The binder covers a mixed surface on the bacterial PTS transporter subunit EIIB: a largely hydrophobic patch where a helix meets the strands, bordered by loops that offer backbone hydrogen bonds. The binder is an 80-residue minibinder with three helices, the first of which makes most of the starting contacts.

Target sequence: MTELARTIVAGVGGADNIVSLMHCATRLRFKLKDESKAQAEVLKKTPGIIRVVESGGQFQVVIGNHVADV

Starting binder: PNPPEEPLSLKDVVETGLAYWAILMILKGIENGEEVLEEMAEEFEEAAEEILKTMPREEAEKRINEVMDEVGEKLLSKLQ

In silico complex, binder last:
Amino acid sequence: MTELARTIVAGVGGADNIVSLMHCATRLRFKLKDESKAQAEVLKKTPGIIRVVESGGQFQVVIGNHVADV
Amino acid sequence: PNPPEEPLSLKDVVETGLAYWAILMILKGIENGEEVLEEMAEEFEEAAEEILKTMPREEAEKRINEVMDEVGEKLLSKLQ
């Protein structure tokens, strides 16, 4: 459980790279100092993460179990 | 075509809350809060289940967001 959290922190470039952390009901939203440190492709393949979205100046991680699709 | 899915499930909401609070602990340098985190997560699950049973999706999302913030504040208060 805390393993997912550590994976996400590493994936966004480490705790020092996080300017702010916000959330929705199923989504984490990060403002990062250096977006080039973020490893979106690694996080997209992580169990427990449905989707990673980079939009509106935020790095967003959608949490949940993936349902079957293409 | 995409199957119809309910993106706001109790399990997903609880997992999101746990991840959020665990990351907060990491950012605050809290290393020994896992038992308190689990206790707060159980309380959250009970509240979220009630919210999902009694409110339409859009209202439930807003209320769950508020409870996630409230739980995070309580967690940090206990661990600081």

All structures and outcomes here are computed, with none measured in an experiment. Each mutant edits the incumbent, the best binder so far, and is compared with it.

## Mutant 1

Binder E34 rests on target T2, while K11 and E61 graze target N65 and A25. Does K11N+E34R+E61A make a better or a worse binder?

Prediction: Neither; it stays comparable. R34 only brushes target M1, N11 has no lasting contact, and A61 still grazes target A25. These peripheral contacts seem to matter little.

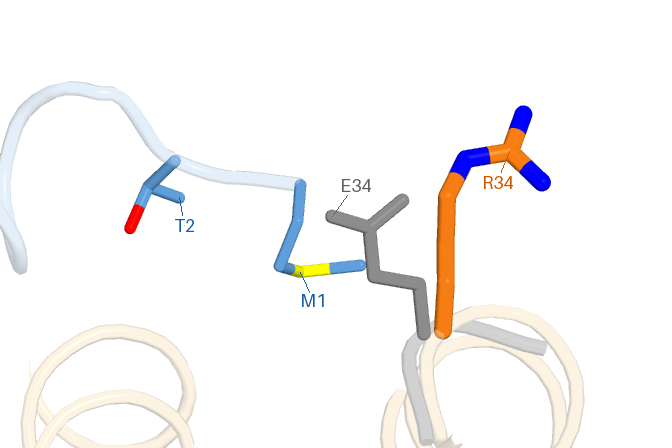
E34R, with the old side chain gray, the new one orange, and target M1 and T2 blue. In every panel, a dashed line is a polar contact in that particular model; the description keeps to bonds found in a majority of the models.

## Mutant 2

In the first helix, V13 skims target A25 and T26, T16 hydrogen-bonds to the target's A25 backbone, and I23 nestles among target A5, I8, V9, L21 and F30. Does V13L+T16E+I23G weaken the interaction?

Prediction: Yes, it weakens. L13 meets target A25 and E16 bonds to the backbone of target T26 and R27, but G23 hardly reaches the hydrophobic pocket. Emptying that pocket may outweigh the new contacts.

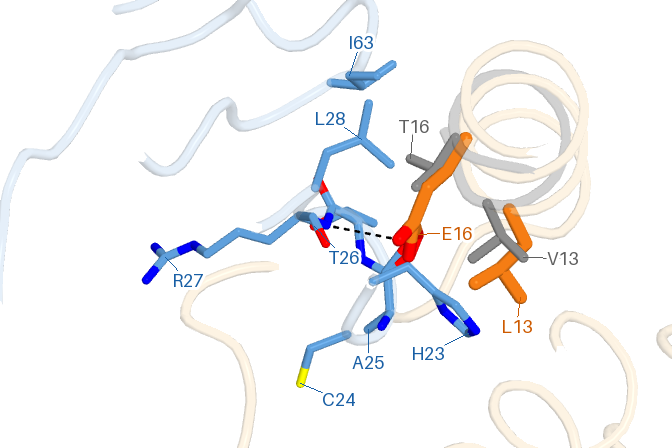
T16E and V13L beside target A25, T26 and R27.

## Mutant 3

E15 grazes target I63, G64 and N65, E34 touches target T2, and V36 and R63 have no steady partner. How would E15A+E34D+V36I+R63K change engagement?

Prediction: Engagement is essentially unchanged. A15 and D34 keep only faint contact with target I63 and T2, suggesting that neither glutamate contributes much.

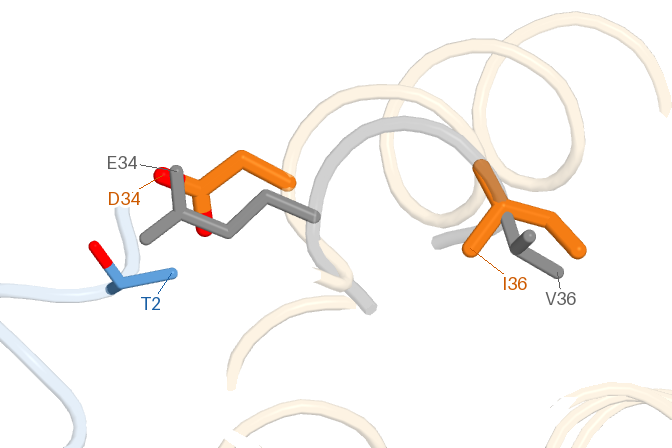
E34D and V36I, with target T2.

## Mutant 4

D12 bonds to the target's N65 backbone, I26 lies against target A5, R6 and V9, and K28 makes no steady contact. What is the binding outcome of D12N+I26E+K28R?

Prediction: No meaningful shift. N12 loses the backbone bond, E26 trades hydrophobic contact for a salt bridge with target R6, and binder E6 reaches target T26 and R27. Gains and losses may cancel.

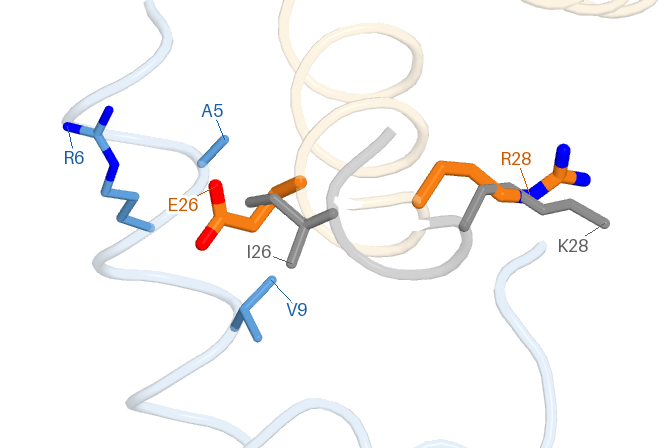
I26E and K28R, with target A5, R6 and V9.

## Mutant 5

D12 sits against target G64 and N65, L18 against target M1, and M68 against target H23, while Y20 spans target L21, H23 and L28. Is the binder better or worse with D12I+L18I+Y20V+M68L?

Prediction: Worse. I18 and L68 keep their partners, but V20 loses target L21, and I12 shifts to target T26, giving up its backbone bond. Poorer coverage of the strands by the small valine is a plausible cause.

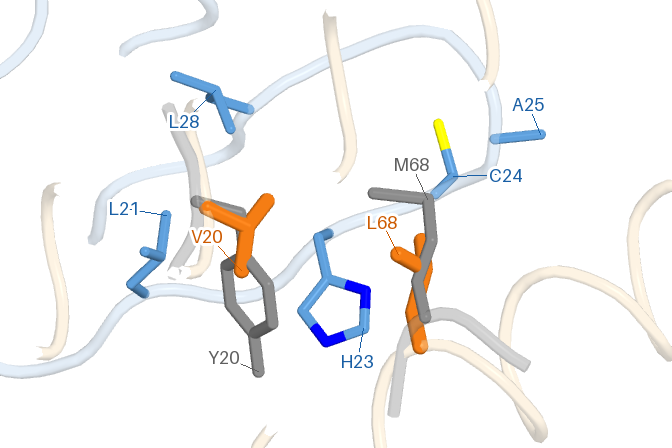
Y20V and M68L near target L21, H23 and L28.

## Mutant 6

E15 skims the target around I63, L18 touches target M1, and I26 leans on the target helix. Does E15K+L18V+I26E weaken the interaction?

Prediction: No, it is essentially unaffected. K15 settles on target I63, while V18 and E26 make only glancing contacts. Close packing at binder positions 18 and 26 appears dispensable, unless the lysine compensates.

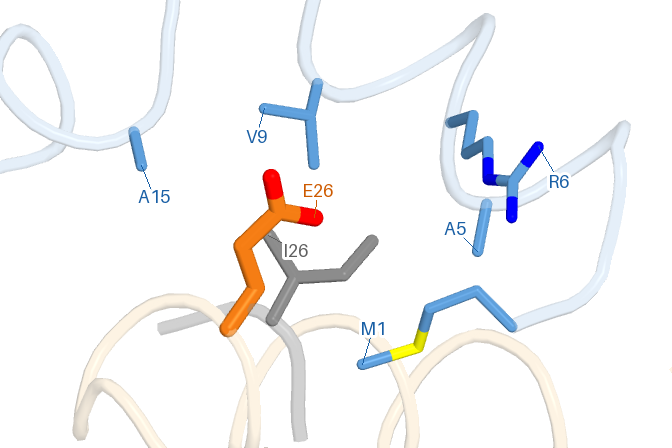
I26E with target A5, R6 and V9.

## Mutant 7

I26 and E34 touch the target helix, and binder N65, in the third helix, meets target H23, C24 and the A25 backbone. How would I26Q+E34T+N65Y change engagement?

Prediction: It weakens engagement. Y65 keeps the backbone bond, but binder M68 loses target H23 and binder T16 loses its packing against target A25. Since positions 26 and 34 tolerate other edits, crowding by the tyrosine is the likelier cause.

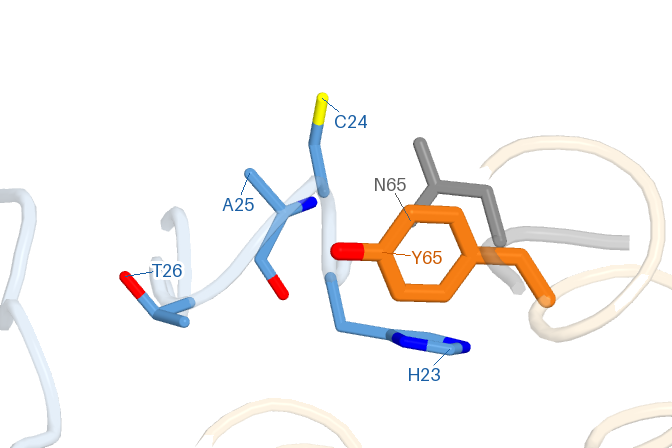
N65Y beside target H23, C24 and A25.

## Mutant 8

E15 lightly touches target I63, G64 and N65, I26 rests on the target helix, and G72 has no steady partner. What does E15M+I26E+G72A do to binding?

Prediction: There is no meaningful shift. M15 lies against target I63 and G64, and E26 pairs with target R6. Lost packing, including that of binder I23 against target F30, may offset these gains.

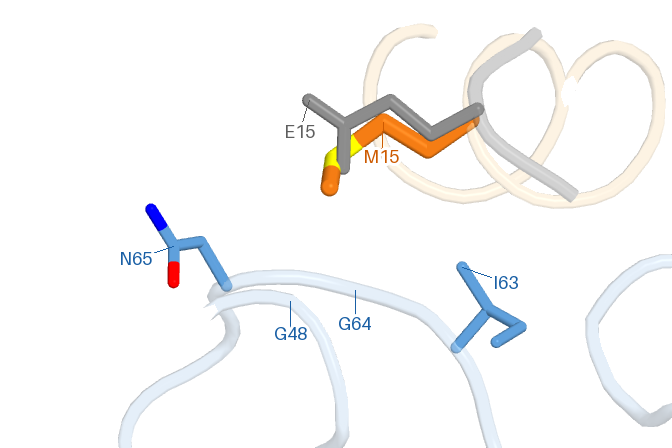
E15M near target I63, G64 and N65.

## Mutant 9

E5 has no steady contact, D12 bonds to the target's N65 backbone, L18 meets target M1, and Y20 covers the target strands. Does E5S+D12E+L18P+Y20V give a better or a worse binder?

Prediction: A worse binder. E12 loses the backbone bond and V20 again misses target L21. P18 still touches target M1, but proline tends to disrupt helices, so any of the three could contribute.

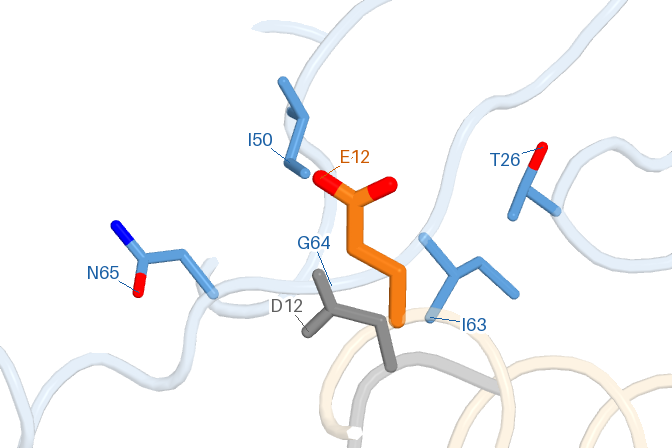
D12E with target T26, G64 and N65.

## Mutant 10

P4, in the binder's opening loop, has no steady partner, D12 holds target G64 and N65, and E15 only grazes that region. Does P4S+D12N+E15M weaken the interaction?

Prediction: No, the interaction tightens, and this mutant replaces the starting design as the incumbent. N12 keeps the backbone bond, and M15 spreads over target M1, I63, G64 and N65. Binder E6 gains a hydrogen bond to target T26 and a salt bridge with target R27. D12N and E15M each appear in an earlier neutral mutant, so the benefit may depend on the combination.

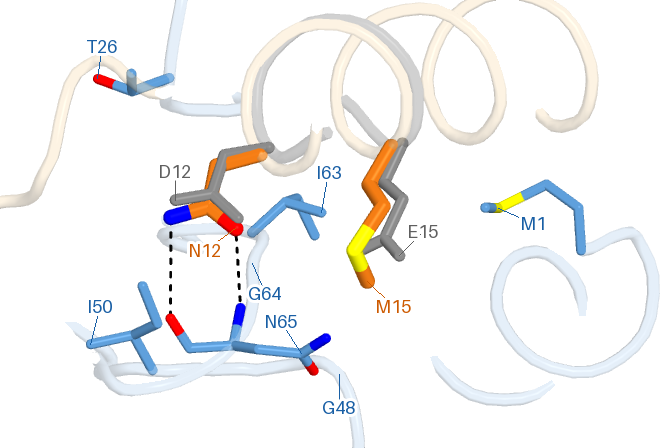
D12N and E15M against target M1, I63, G64 and N65.

## Mutant 11

I23 fills the hydrophobic pocket, L18 and M68 touch target M1 and H23, and E61 skims target A25. How would L18F+I23Y+E61L+M68L change engagement?

Prediction: It weakens engagement greatly. Y23 loses target A5 and I8 and lies against target V9, I18 and L21, while binder I26 and L27 also lose contacts. The other edited residues keep their partners, which suggests that tyrosine is too large for the pocket.

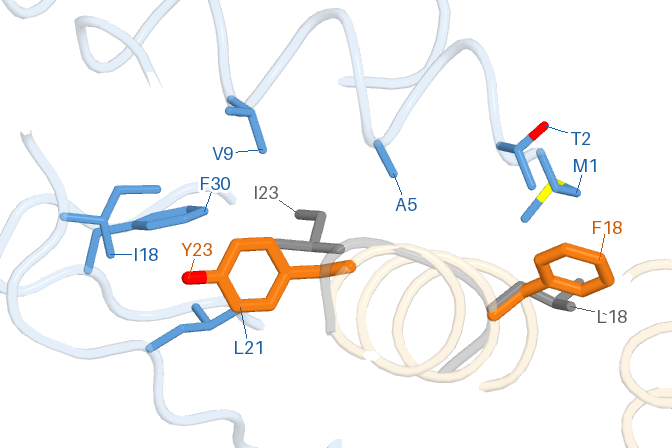
I23Y and L18F with target M1, V9, I18 and L21.

## Mutant 12

P7 brushes target T26 and I50, N12 bonds to the target's N65 backbone, and M15 covers target I63 and its neighbours. What is the binding outcome of P7E+N12D+M15A?

Prediction: A reduction. D12 keeps the bond, but A15 scarcely reaches target I63, and binder E6 lets go of target T26 and R27. Losing both the methionine packing and the loop contacts probably undoes the earlier gain.

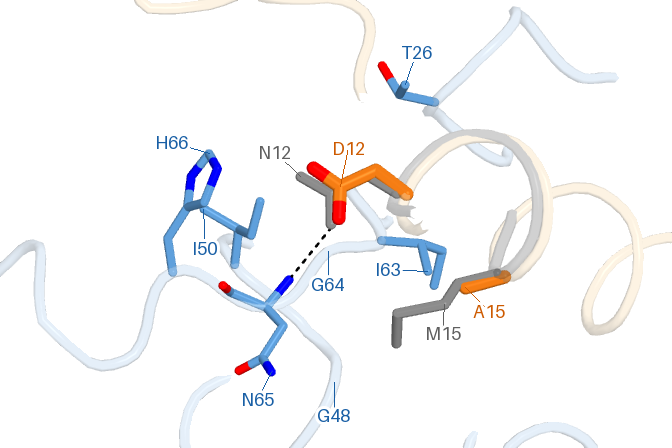
N12D and M15A beside target I63, G64 and N65.

## Mutant 13

In the incumbent, E5 forms a salt bridge with target R51, L8 skims target A25 and T26, N12 holds the target's N65 backbone, and L18 touches target M1. Is E5N+L8K+N12S+L18F a better or a worse binder?

Prediction: A worse one. K8 and F18 add packing, but the salt bridge disappears, as do the hydrogen bonds from binder positions 6 and 12. The added packing seems unable to replace these polar links.

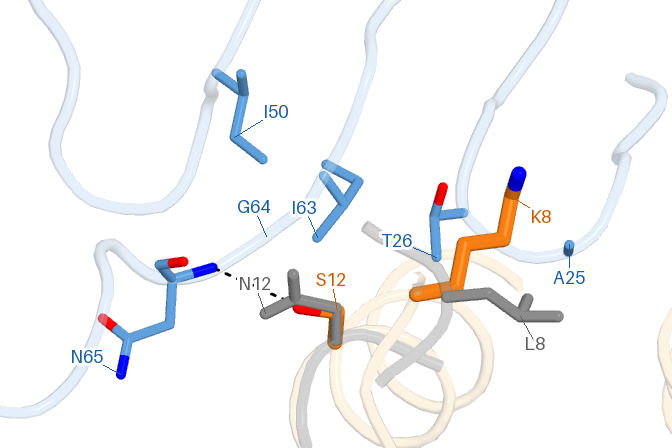
N12S and L8K near target A25, T26, G64 and N65.

## Mutant 14

E6 engages target T26, R27 and V62, L8 grazes target A25 and T26, and binder N65 hydrogen-bonds to target H23. Does E6D+L8Y+N65S weaken the interaction?

Prediction: Yes, it does. Y8 rests on target T26, but D6 has no lasting contact and S65 loses its hydrogen bond. Aspartate and serine may be too short to reach the old partners.

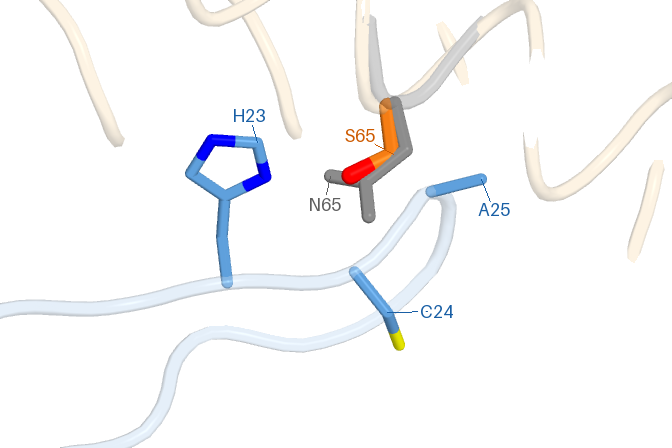
N65S with target H23, C24 and A25.

## Mutant 15

P7 skims target T26 and I50, M15 covers the region around target I63, Y20 spans the target strands, and L27 touches target A15 and L21. How would P7Y+M15T+Y20F+L27Y change engagement?

Prediction: Engagement weakens. F20 keeps the same partners, Y27 moves to target I18 and V19, and T15 retains only target I63. Reduced packing at position 15 may be responsible, along with hydrogen bonds lost by binder E6 and N65.

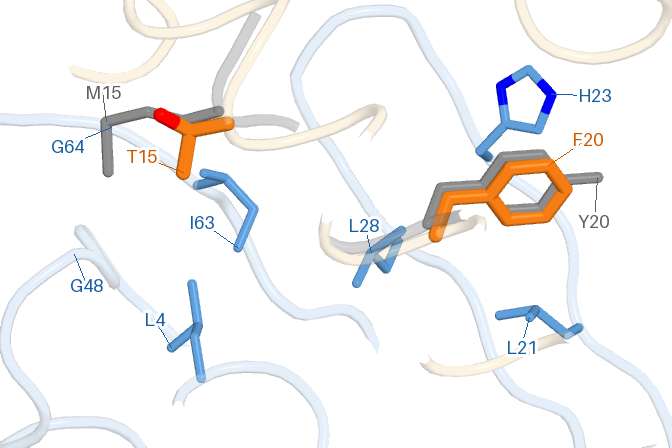
Y20F and M15T with target L21, H23, L28 and I63.

## Mutant 16

N2 has no steady partner, K11 and E61 graze target N65 and A25, and I23 occupies the pocket. What is the binding outcome of N2P+K11E+I23V+E61D?

Prediction: An improvement, and the mutant becomes the incumbent. P2 meets target R29, E11 hydrogen-bonds to target N65, and V23 fits among target A5, V9, L21 and F30. Binder S4 bonds to the target's A25 backbone, while binder E5 and E6 gain salt bridges with target R27 and R51. A better-anchored opening loop may explain the gain, though no single edit can take the credit.

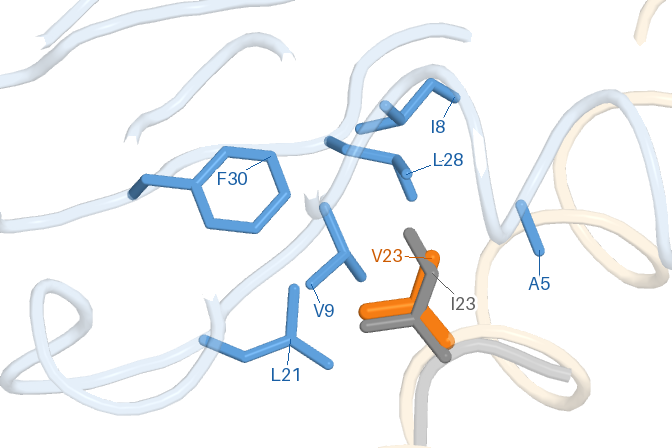
I23V among target A5, V9, L21 and F30.

## The resulting design

Mutant 16 is the best overall, carrying P4S+D12N+E15M and N2P+K11E+I23V+E61D. It is predicted to bind far better than the starting design, with a confidently modelled interface.

Final binder: PPPSEEPLSLENVVMTGLAYWAVLMILKGIENGEEVLEEMAEEFEEAAEEILKTMPREEADKRINEVMDEVGEKLLSKLQ

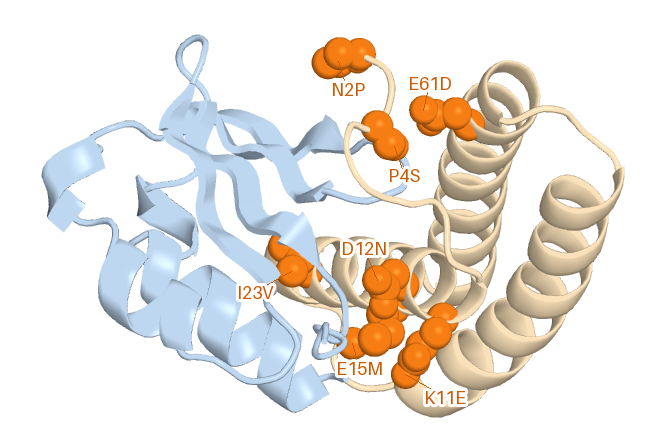
The final complex, with the target pale blue, the binder pale orange, and side chains that differ from the start as orange spheres.

## What does this target want from a binder?

Because edits always come in groups, each position's preference is an inference. On the hydrophobic patch, the predictions favor valine or isoleucine at binder position 23 and a large aromatic, here tyrosine, at 20. Around target I63, G64 and N65, they favor methionine at 15 together with hydrogen-bonding asparagine at 12 and glutamate at 11.

They also favor glutamates at binder positions 5 and 6, long enough to reach the target's arginines, and retaining binder T16 and N65 beside the target's stretch from H23 to T26. Binder positions 26 and 34 are more forgiving.

Weaker predicted binding accompanies glycine or tyrosine at 23, valine at 20, tyrosine or serine at 65, proline at 18, and shortening of binder E6, N12 or M15, so these are the changes to avoid.